The target is a DUF6894 domain-containing protein from Methylobacterium, possibly a single domain of it: MPRRLYRFHCLGGGDAVFDLRGRWLSSIREVRQHADRVALGLMTGVGSQDWTVWAVDVRDAAGRPVLFRAFTAVRVDGERA

The starting binder is an antibody Fv, numbered sequentially along each chain: VH: QVQLQESGPGLVKPSETLSLTCTVSGFSISFYDLHWVRQAPGKGLEWLGVIEADGNPYYNTPFTSRLTISVDTSKNQFSLKLSSVTAADTAVYYCARSFMSPADHWGQGTLVTVSS VL: EIVLTQSPDFQSVTPKEKVTITCRASQSIEIAVHWYQQKPDQSPKLLIKHAKTLESGIPSRFSGSGSGTDFTLTINSLEAEDAATYYCQQDYDDEYTFGQGTKLEIK

Here is the predicted structure of the unmutated complex.
């Protein structure tokens, strides 16, 4: 399966954390799993704040939308061991 | 408080395997990309490799045949193994983390000397 | 493989001068360049991320610019504490390579 470049921008309430490097992934399942890891990493790594308006806006290498994942929908499923 | 700390033997014999552990606190390693970087005495920084949060490792090209990076999430640790070492592998070794790059927290570094 | 070449390798500078360090990539890396400061016997310290974004806690006399292949770190009005070695680093691909470093000393 060919790997493609995806960028995982986090947006909320006029604030942004841009993913300028991106990540090379080979399936939409990997893209969704990584989006969830990004959201959880931000929520657990940055002190207490209101994440309810935040989402991961996943784009491909050409900047086209791929996936939009609200932080409030994210679960700890699929956490690697 | 985010902390990373390298540990392992300070002296390794030529042809043997260099093995280091980075113990972290203040964050869960399962959400971060985890790097090893080294610096030979008097020389510049050399990136060795990363293990990404999803478990995929990527190594600097000269090291692809000798380097292994692995994670133990139950111990909040990740490790480096560098096989077939020579005196050229003498360096200070740093561990570091990144989240959506670049590396923002570094260990203090540990000197490893390769000598018989 | 992406190679980063810094210039100069070494510079002796006077306090309050403006200092410019360049980093040239062997191919376009967009804005995927970061700048680190390293003082003797210390770990590297992140100064600038993504070519121009100042890291929290870094003095405003530091700035970065560039995109594509040519990048610059500027220190406006150098202070004595800025004597250090400076590295650019790229993370455009899966190899997070560093430039060879630029050492600044105070005259």
């Amino acid at each position: 399966m060919p790997r493609r470049l995806y960028r995982f921008h986090c947006l909320g309430g006029g604030d942004a954390v841009f993913d300028l490097r991106g990540r090379w992934l080979s399936s939409i399942r990997e893209v969704r799993q990584h989006a969830d890891r990004v959201a959880l990493g931000l929520m657990t790594g940055v002190g207490s704040q209101d994440w309810t308006v935040w989402a991961v806006d996943v784009r491909d290498a050409a900047g086209r939308p791929v996936l939009f994942r609200a932080f409030t929908a994210v679960r700890v499923d699929g956490e690697r061991a | 408080q985010v902390q990373l700390q390298e540990s392992g033997p300070g002296l390794v014999k030529p042809s043997e395997t260099l093995s280091l552990t980075c113990t972290v606190s203040g964050f869960s390693i399962s959400f971060y990309d985890l790097h090893w970087v080294r610096q030979a005495p008097g020389k510049g920084l050399e990136w060795l490799g990363v293990i990404e949060a999803d478990g995929n490792p990527y190594y600097n090209t000269p090291f692809t045949s000798r380097l292994t990076i692995s994670v133990d999430t139950s111990k909040n640790q990740f490790s480096l193994k560098l096989s077939s070492v020579t005196a050229a592998d003498t360096a200070v070794y740093y561990c570091a983390r990144s989240f959506m790059s670049p590396a923002d927290h570094w260990g203090q570094g540990t000197l490893v000397t390769v000598s018989s | 493989e992406i190679v980063l070449t810094q210039s100069p390798d070494f510079q002796s500078v006077t306090p309050k001068e403006k200092v410019t360090i360049t980093c040239r990539a062997s191919q376009s890396i967009e804005i995927a360049v970061h700048w680190y400061q390293q003082k003797p016997d210390q770990s590297p310290k992140l100064l600038i991320k993504h070519a121009k974004t100042l890291e929290s806690g870094i003095p405003s006399r530091f700035s970065g610019s560039g995109s594509g292949t040519d990048f610059t770190l500027t220190i406006n009005s150098l202070e004595a504490e800025d004597a250090a070695t400076y590295y650019c680093q790229q993370d455009y691909d899966d190899e997070y390579t560093f430039g060879q470093g630029t050492k600044l000393e105070i005259k």

The site comprises a target helix carrying R37, V38, L40, G41 and L42, and a strand-and-loop segment from V17 to R23. Initially, heavy F31, F99 and M100 lie against the helix, heavy D33 and E52 form salt bridges with target R23, and the light chain meets target L20 and R21. All structures and binding effects are computed predictions, not measurements.

## Design 1: heavy M100→L

Against the starting design, heavy M100→L is predicted to give a better binder. In CDR-H3, methionine contacts target C10, V17, D19 and V38, whereas leucine keeps only D19 and V38. The contacts alone do not explain the gain, although the less flexible leucine may be easier to hold in place. The mutation is carried forward.

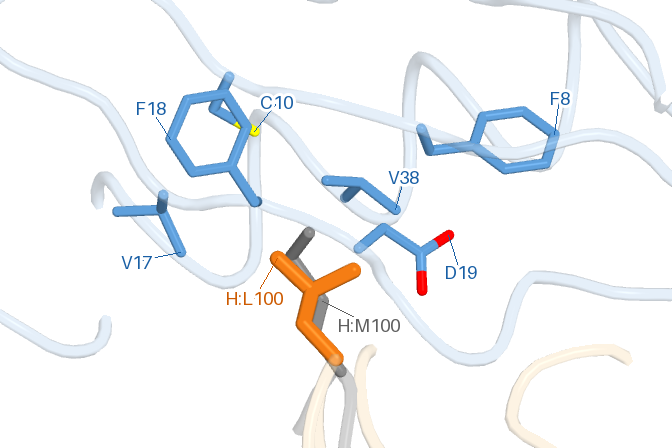
Heavy M100→L is shown with the old side chain in gray, the new one in orange, and target residues including C10, V17, D19 and V38 in blue. Here and below, any dashes link polar atoms that lie close in one sampled model; the description keeps to bonds found in a majority of the models.

## Design 2: heavy F99→W

The modelled affinity of the heavy F99→W variant is lower than that of the best design so far. Tryptophan keeps this CDR-H3 position's contacts with target V38, G41 and L42 and adds C10 and V17, but heavy F31 loses target R37. The larger ring may disturb neighboring packing.

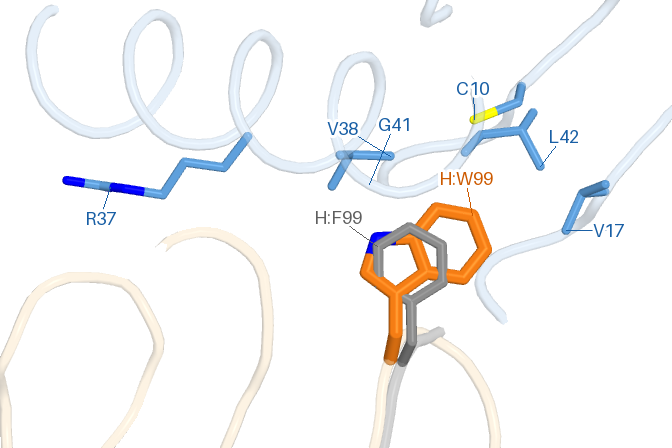
Heavy F99→W is shown with target C10, V17, R37, V38, G41 and L42.

## Design 3: heavy Y58→W

When heavy Y58→W enters the best design so far, predicted binding declines. The CDR-H2 tyrosine only grazes target R3, while tryptophan rests against it. However, heavy Y32 loses a hydrogen bond to the target G41 backbone, which may outweigh the added packing.

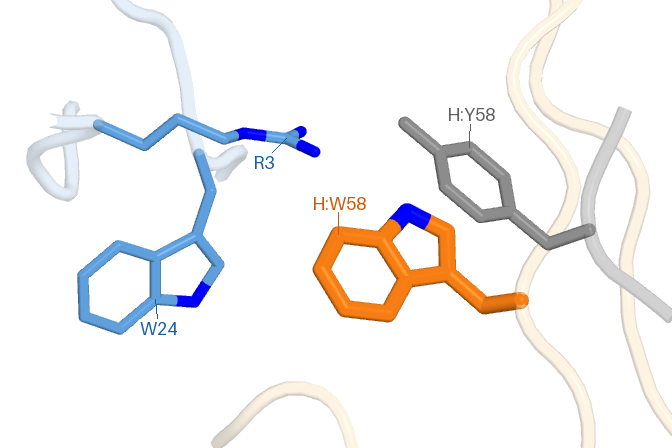
Heavy Y58→W is shown with target R3 and W24.

## Design 4: light Y96→E

The light Y96→E variant is expected to bind more weakly than the best design so far. The CDR-L3 tyrosine hydrogen-bonds to target R21. Glutamate could in principle pair with that arginine, but the variant cannot be placed reliably, so the cause remains uncertain.

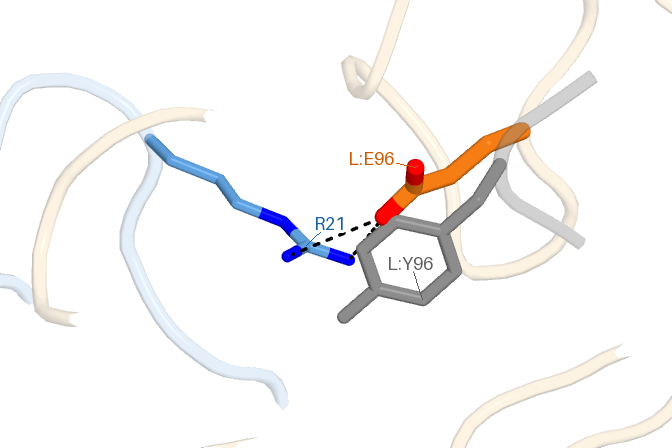
Light Y96→E is shown with target R21.

## Design 5: heavy A53→S

Modelling indicates that heavy A53→S greatly strengthens the interface. In CDR-H2, alanine scarcely reaches target R37, whereas serine hydrogen-bonds to it. A small hydroxyl-bearing side chain suits an arginine partner, which plausibly explains the gain in this setting. The mutation is retained.

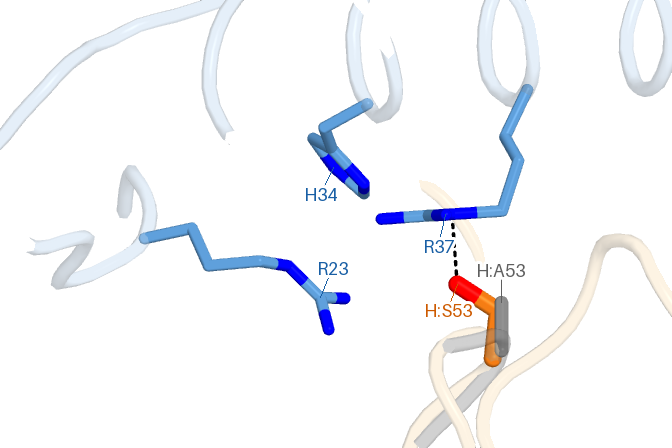
Heavy A53→S is shown with target R23, H34 and R37.

## Design 6: heavy S53→R

Against the best design so far, heavy S53→R is predicted to give a far poorer binder. No dependable arrangement of the complex emerges. Replacing the hydrogen-bond partner of target R37 with a long, positive side chain may cause both crowding and repulsion.

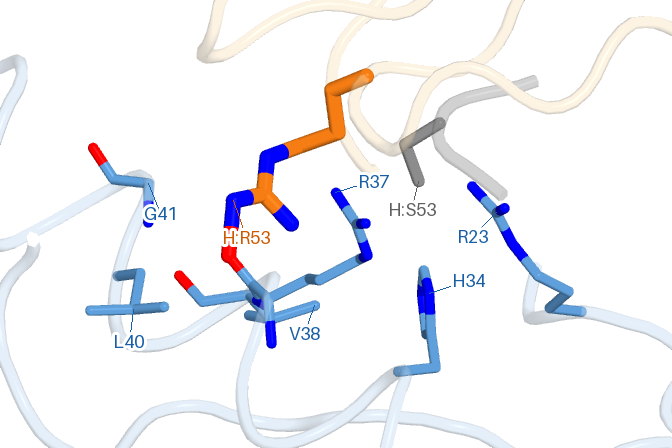
Heavy S53→R is shown with target residues including R23, H34 and R37.

## Design 7: heavy S53→G + heavy L100→Y + light Y96→F

With heavy S53→G + heavy L100→Y + light Y96→F, computed affinity is far lower than for the best design so far. The mutations remove the hydroxyls facing target R37 and R21 and put a bulky ring where leucine meets target D19 and V38. The new contacts are uncertain, and the loss cannot be assigned to any one mutation.

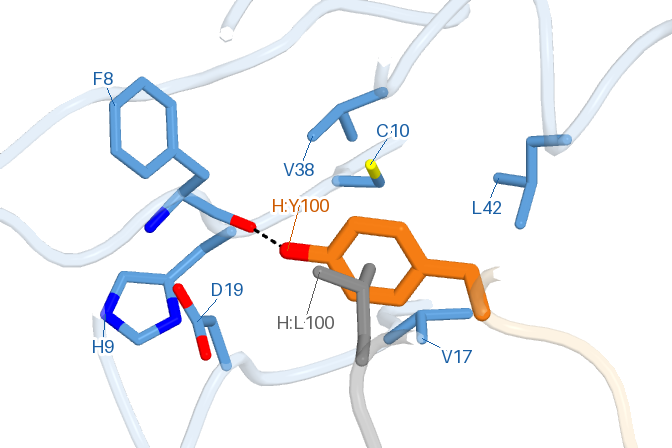
Heavy L100→Y is shown with target residues including C10, V17, D19 and V38.

## Design 8: heavy D54→S

When heavy D54→S is introduced into the best design so far, predicted binding improves. Both side chains at this CDR-H2 position only brush target R37, so the contacts offer no explanation. The mutation is carried forward.

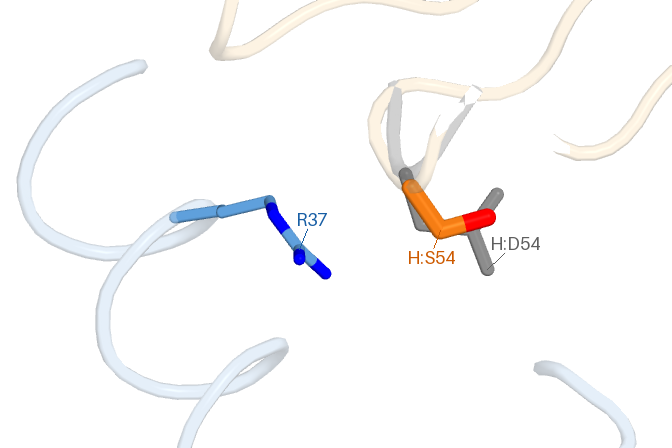
Heavy D54→S is shown with target R37.

## Design 9: heavy S30→A

The heavy S30→A variant is expected to bind about as well as the best design so far. Either residue at this CDR-H1 position makes only marginal contact with target R37, suggesting that the hydroxyl contributes little. Serine stays.

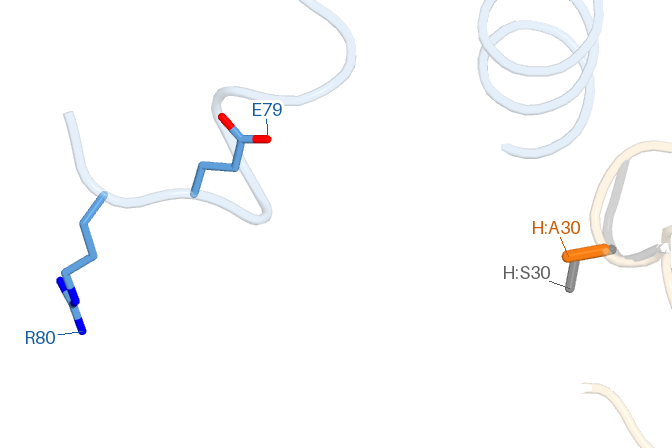
Heavy S30→A is shown with target E79 and R80.

## Design 10: heavy F99→T

In the model, heavy F99→T greatly weakens the interface. Phenylalanine covers target V38, G41 and L42, while the threonine variant has no reliable placement. Threonine is probably too short and polar for this nonpolar helix surface.

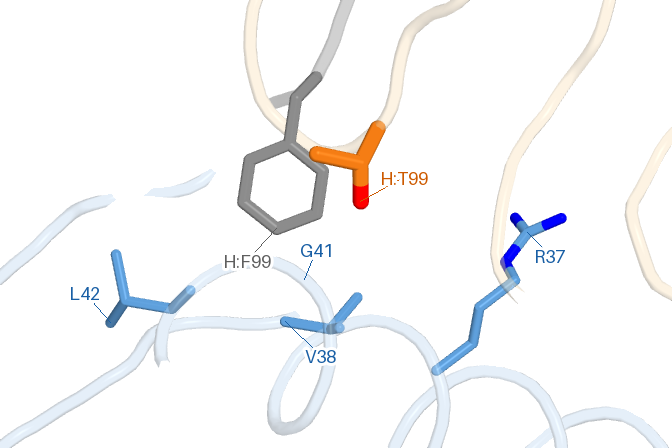
Heavy F99→T is shown with target R37, V38, G41 and L42.

## Design 11: light D91→E

Relative to the best design so far, light D91→E is predicted to make a much poorer binder. Both CDR-L3 residues lie against target R21 and make a backbone hydrogen bond with it, and heavy L100 gains contact with target V17. These contacts do not account for the loss. With charge unchanged, the extra length may be hard to accommodate.

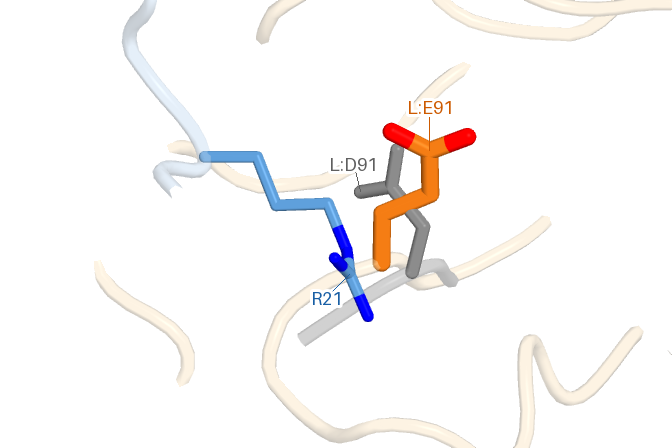
Light D91→E is shown with target R21.

## Design 12: heavy L100→I

The computed affinity of the heavy L100→I variant falls below that of the best design so far. Isoleucine keeps target D19 but exchanges V38 for V17. Since leucine also outperforms methionine in the predictions, shape appears to matter here beyond hydrophobicity.

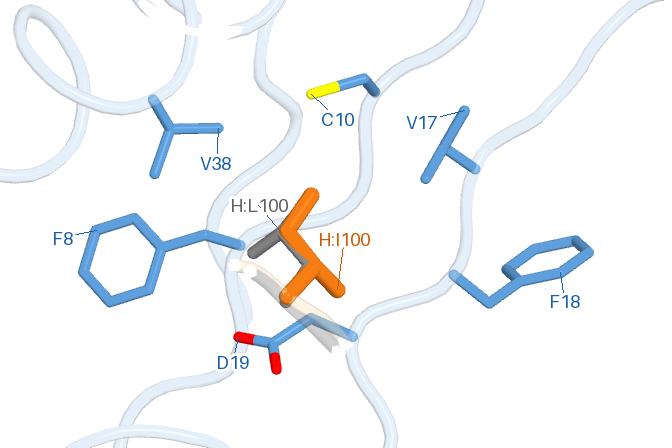
Heavy L100→I is shown with target residues including V17, D19 and V38.

## Design 13: heavy Y32→T

When heavy Y32→T is made in the best design so far, predicted binding holds roughly steady. The CDR-H1 tyrosine sits on target G41 and hydrogen-bonds to its backbone, whereas threonine makes no persistent target contact. Why this costs so little is unclear. Tyrosine is kept.

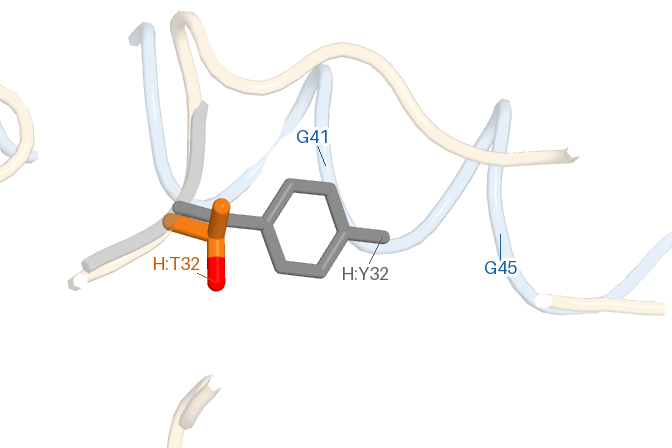
Heavy Y32→T is shown with target G41 and G45.

## Design 14: heavy S98→Q + heavy F99→L + light A32→L

The heavy S98→Q + heavy F99→L + light A32→L variant is expected to bind more strongly than the best design so far. Neither heavy S98 in CDR-H3 nor light A32 in CDR-L1 has a lasting target contact. After mutation, heavy Q98 grazes target R21 and light L32 packs against it. Heavy L99 keeps target G41 and L42 but gives up V38.

Elsewhere, heavy R97 gains a hydrogen bond to the target G45 backbone, and heavy S101 meets target R21. Fuller enclosure of that arginine's long side chain may underlie the gain, but no mutation can be credited alone. All three are carried forward.

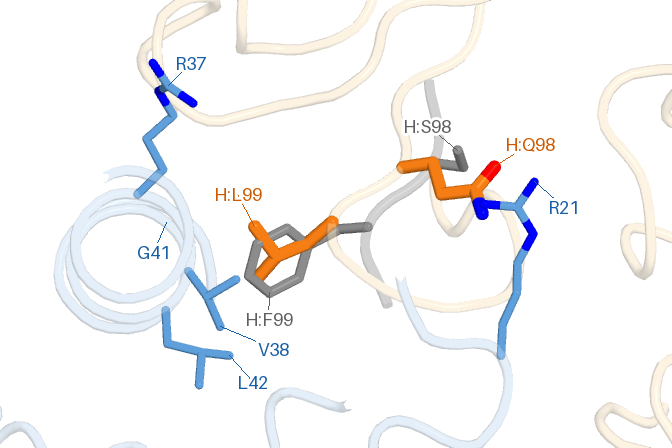
Heavy S98→Q + heavy F99→L are shown with target R21, R37, V38, G41 and L42.

## Design 15: heavy S101→W

Modelling suggests that heavy S101→W leaves interface strength about the same. This CDR-H3 position trades target R21 for V17, L42 and V46, while heavy L99 gains target V38 and heavy L100 gains target V17. The added hydrophobic packing may only offset the lost arginine contact. Serine remains.

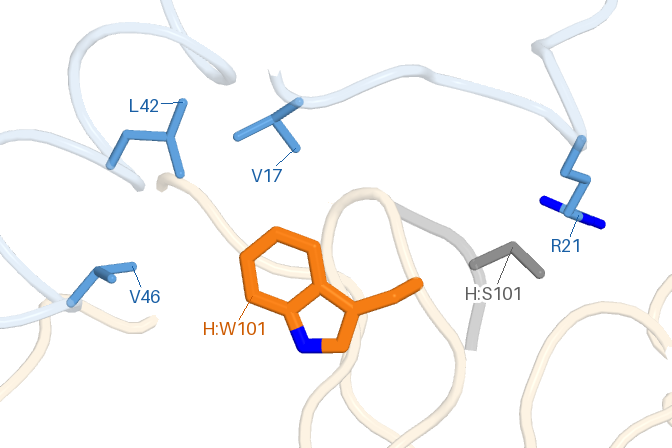
Heavy S101→W is shown with target V17, R21, L42 and V46.

## Design 16: heavy S53→A

Against the best design so far, heavy S53→A is predicted to leave binding essentially unchanged. Serine now only skims target H34 and R37, without its earlier hydrogen bond, and alanine likewise skims R37. The hydroxyl's value therefore seems to depend on the surrounding sequence. Serine is kept.

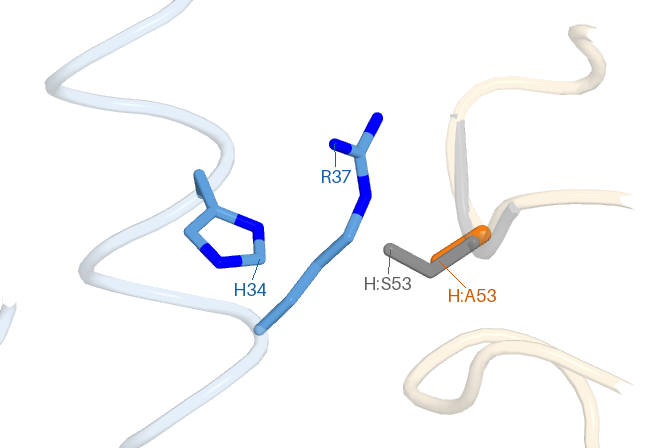
Heavy S53→A is shown with target H34 and R37.

## Final design and target preferences

Design 14 is the best overall and is predicted to bind far better than the start, with a confidently modelled interface. It carries heavy A53→S + D54→S + S98→Q + F99→L + M100→L, together with light A32→L.

Its sequence is: VH: QVQLQESGPGLVKPSETLSLTCTVSGFSISFYDLHWVRQAPGKGLEWLGVIESSGNPYYNTPFTSRLTISVDTSKNQFSLKLSSVTAADTAVYYCARQLLSPADHWGQGTLVTVSS VL: EIVLTQSPDFQSVTPKEKVTITCRASQSIEILVHWYQQKPDQSPKLLIKHAKTLESGIPSRFSGSGSGTDFTLTINSLEAEDAATYYCQQDYDDEYTFGQGTKLEIK

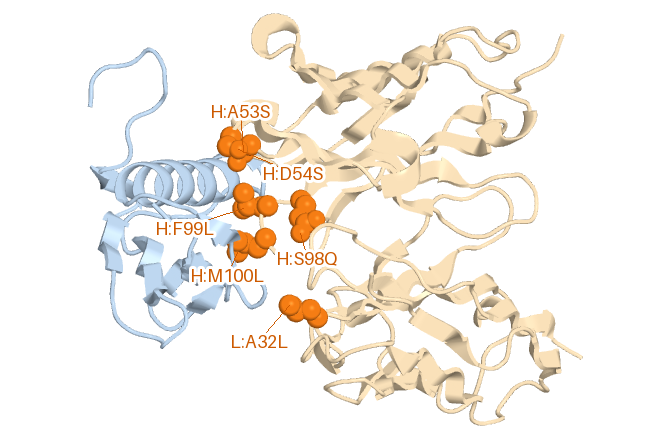
The final complex is shown with the target in pale blue, the binder in pale orange, and side chains that differ from the start as orange spheres.

The predictions favor a binder that surrounds target R21 with packing and polar partners. Light L32 and heavy S101 lie against it, light D91 and D93 make backbone hydrogen bonds, light Y96 adds packing and a hydrogen bond, and light D94 forms a salt bridge. Acidic heavy D33 and E52 pair with target R23, and heavy F31 covers the helix, although these three positions are untested.

Against the helix and neighboring loop, the predictions favor leucine at heavy 100 and a hydrophobic residue at heavy 99, either phenylalanine or, with its accompanying mutations, leucine. Near target R37, they favor small side chains: serine at heavy 54 and serine at heavy 53, where alanine also suffices in the final setting.

They disfavor arginine at heavy 53, tryptophan at heavy 58, tryptophan or threonine at heavy 99, isoleucine at heavy 100, and glutamate at light 91 or 96. Neither extra bulk nor a new negative charge beside a target arginine is enough by itself to improve predicted binding.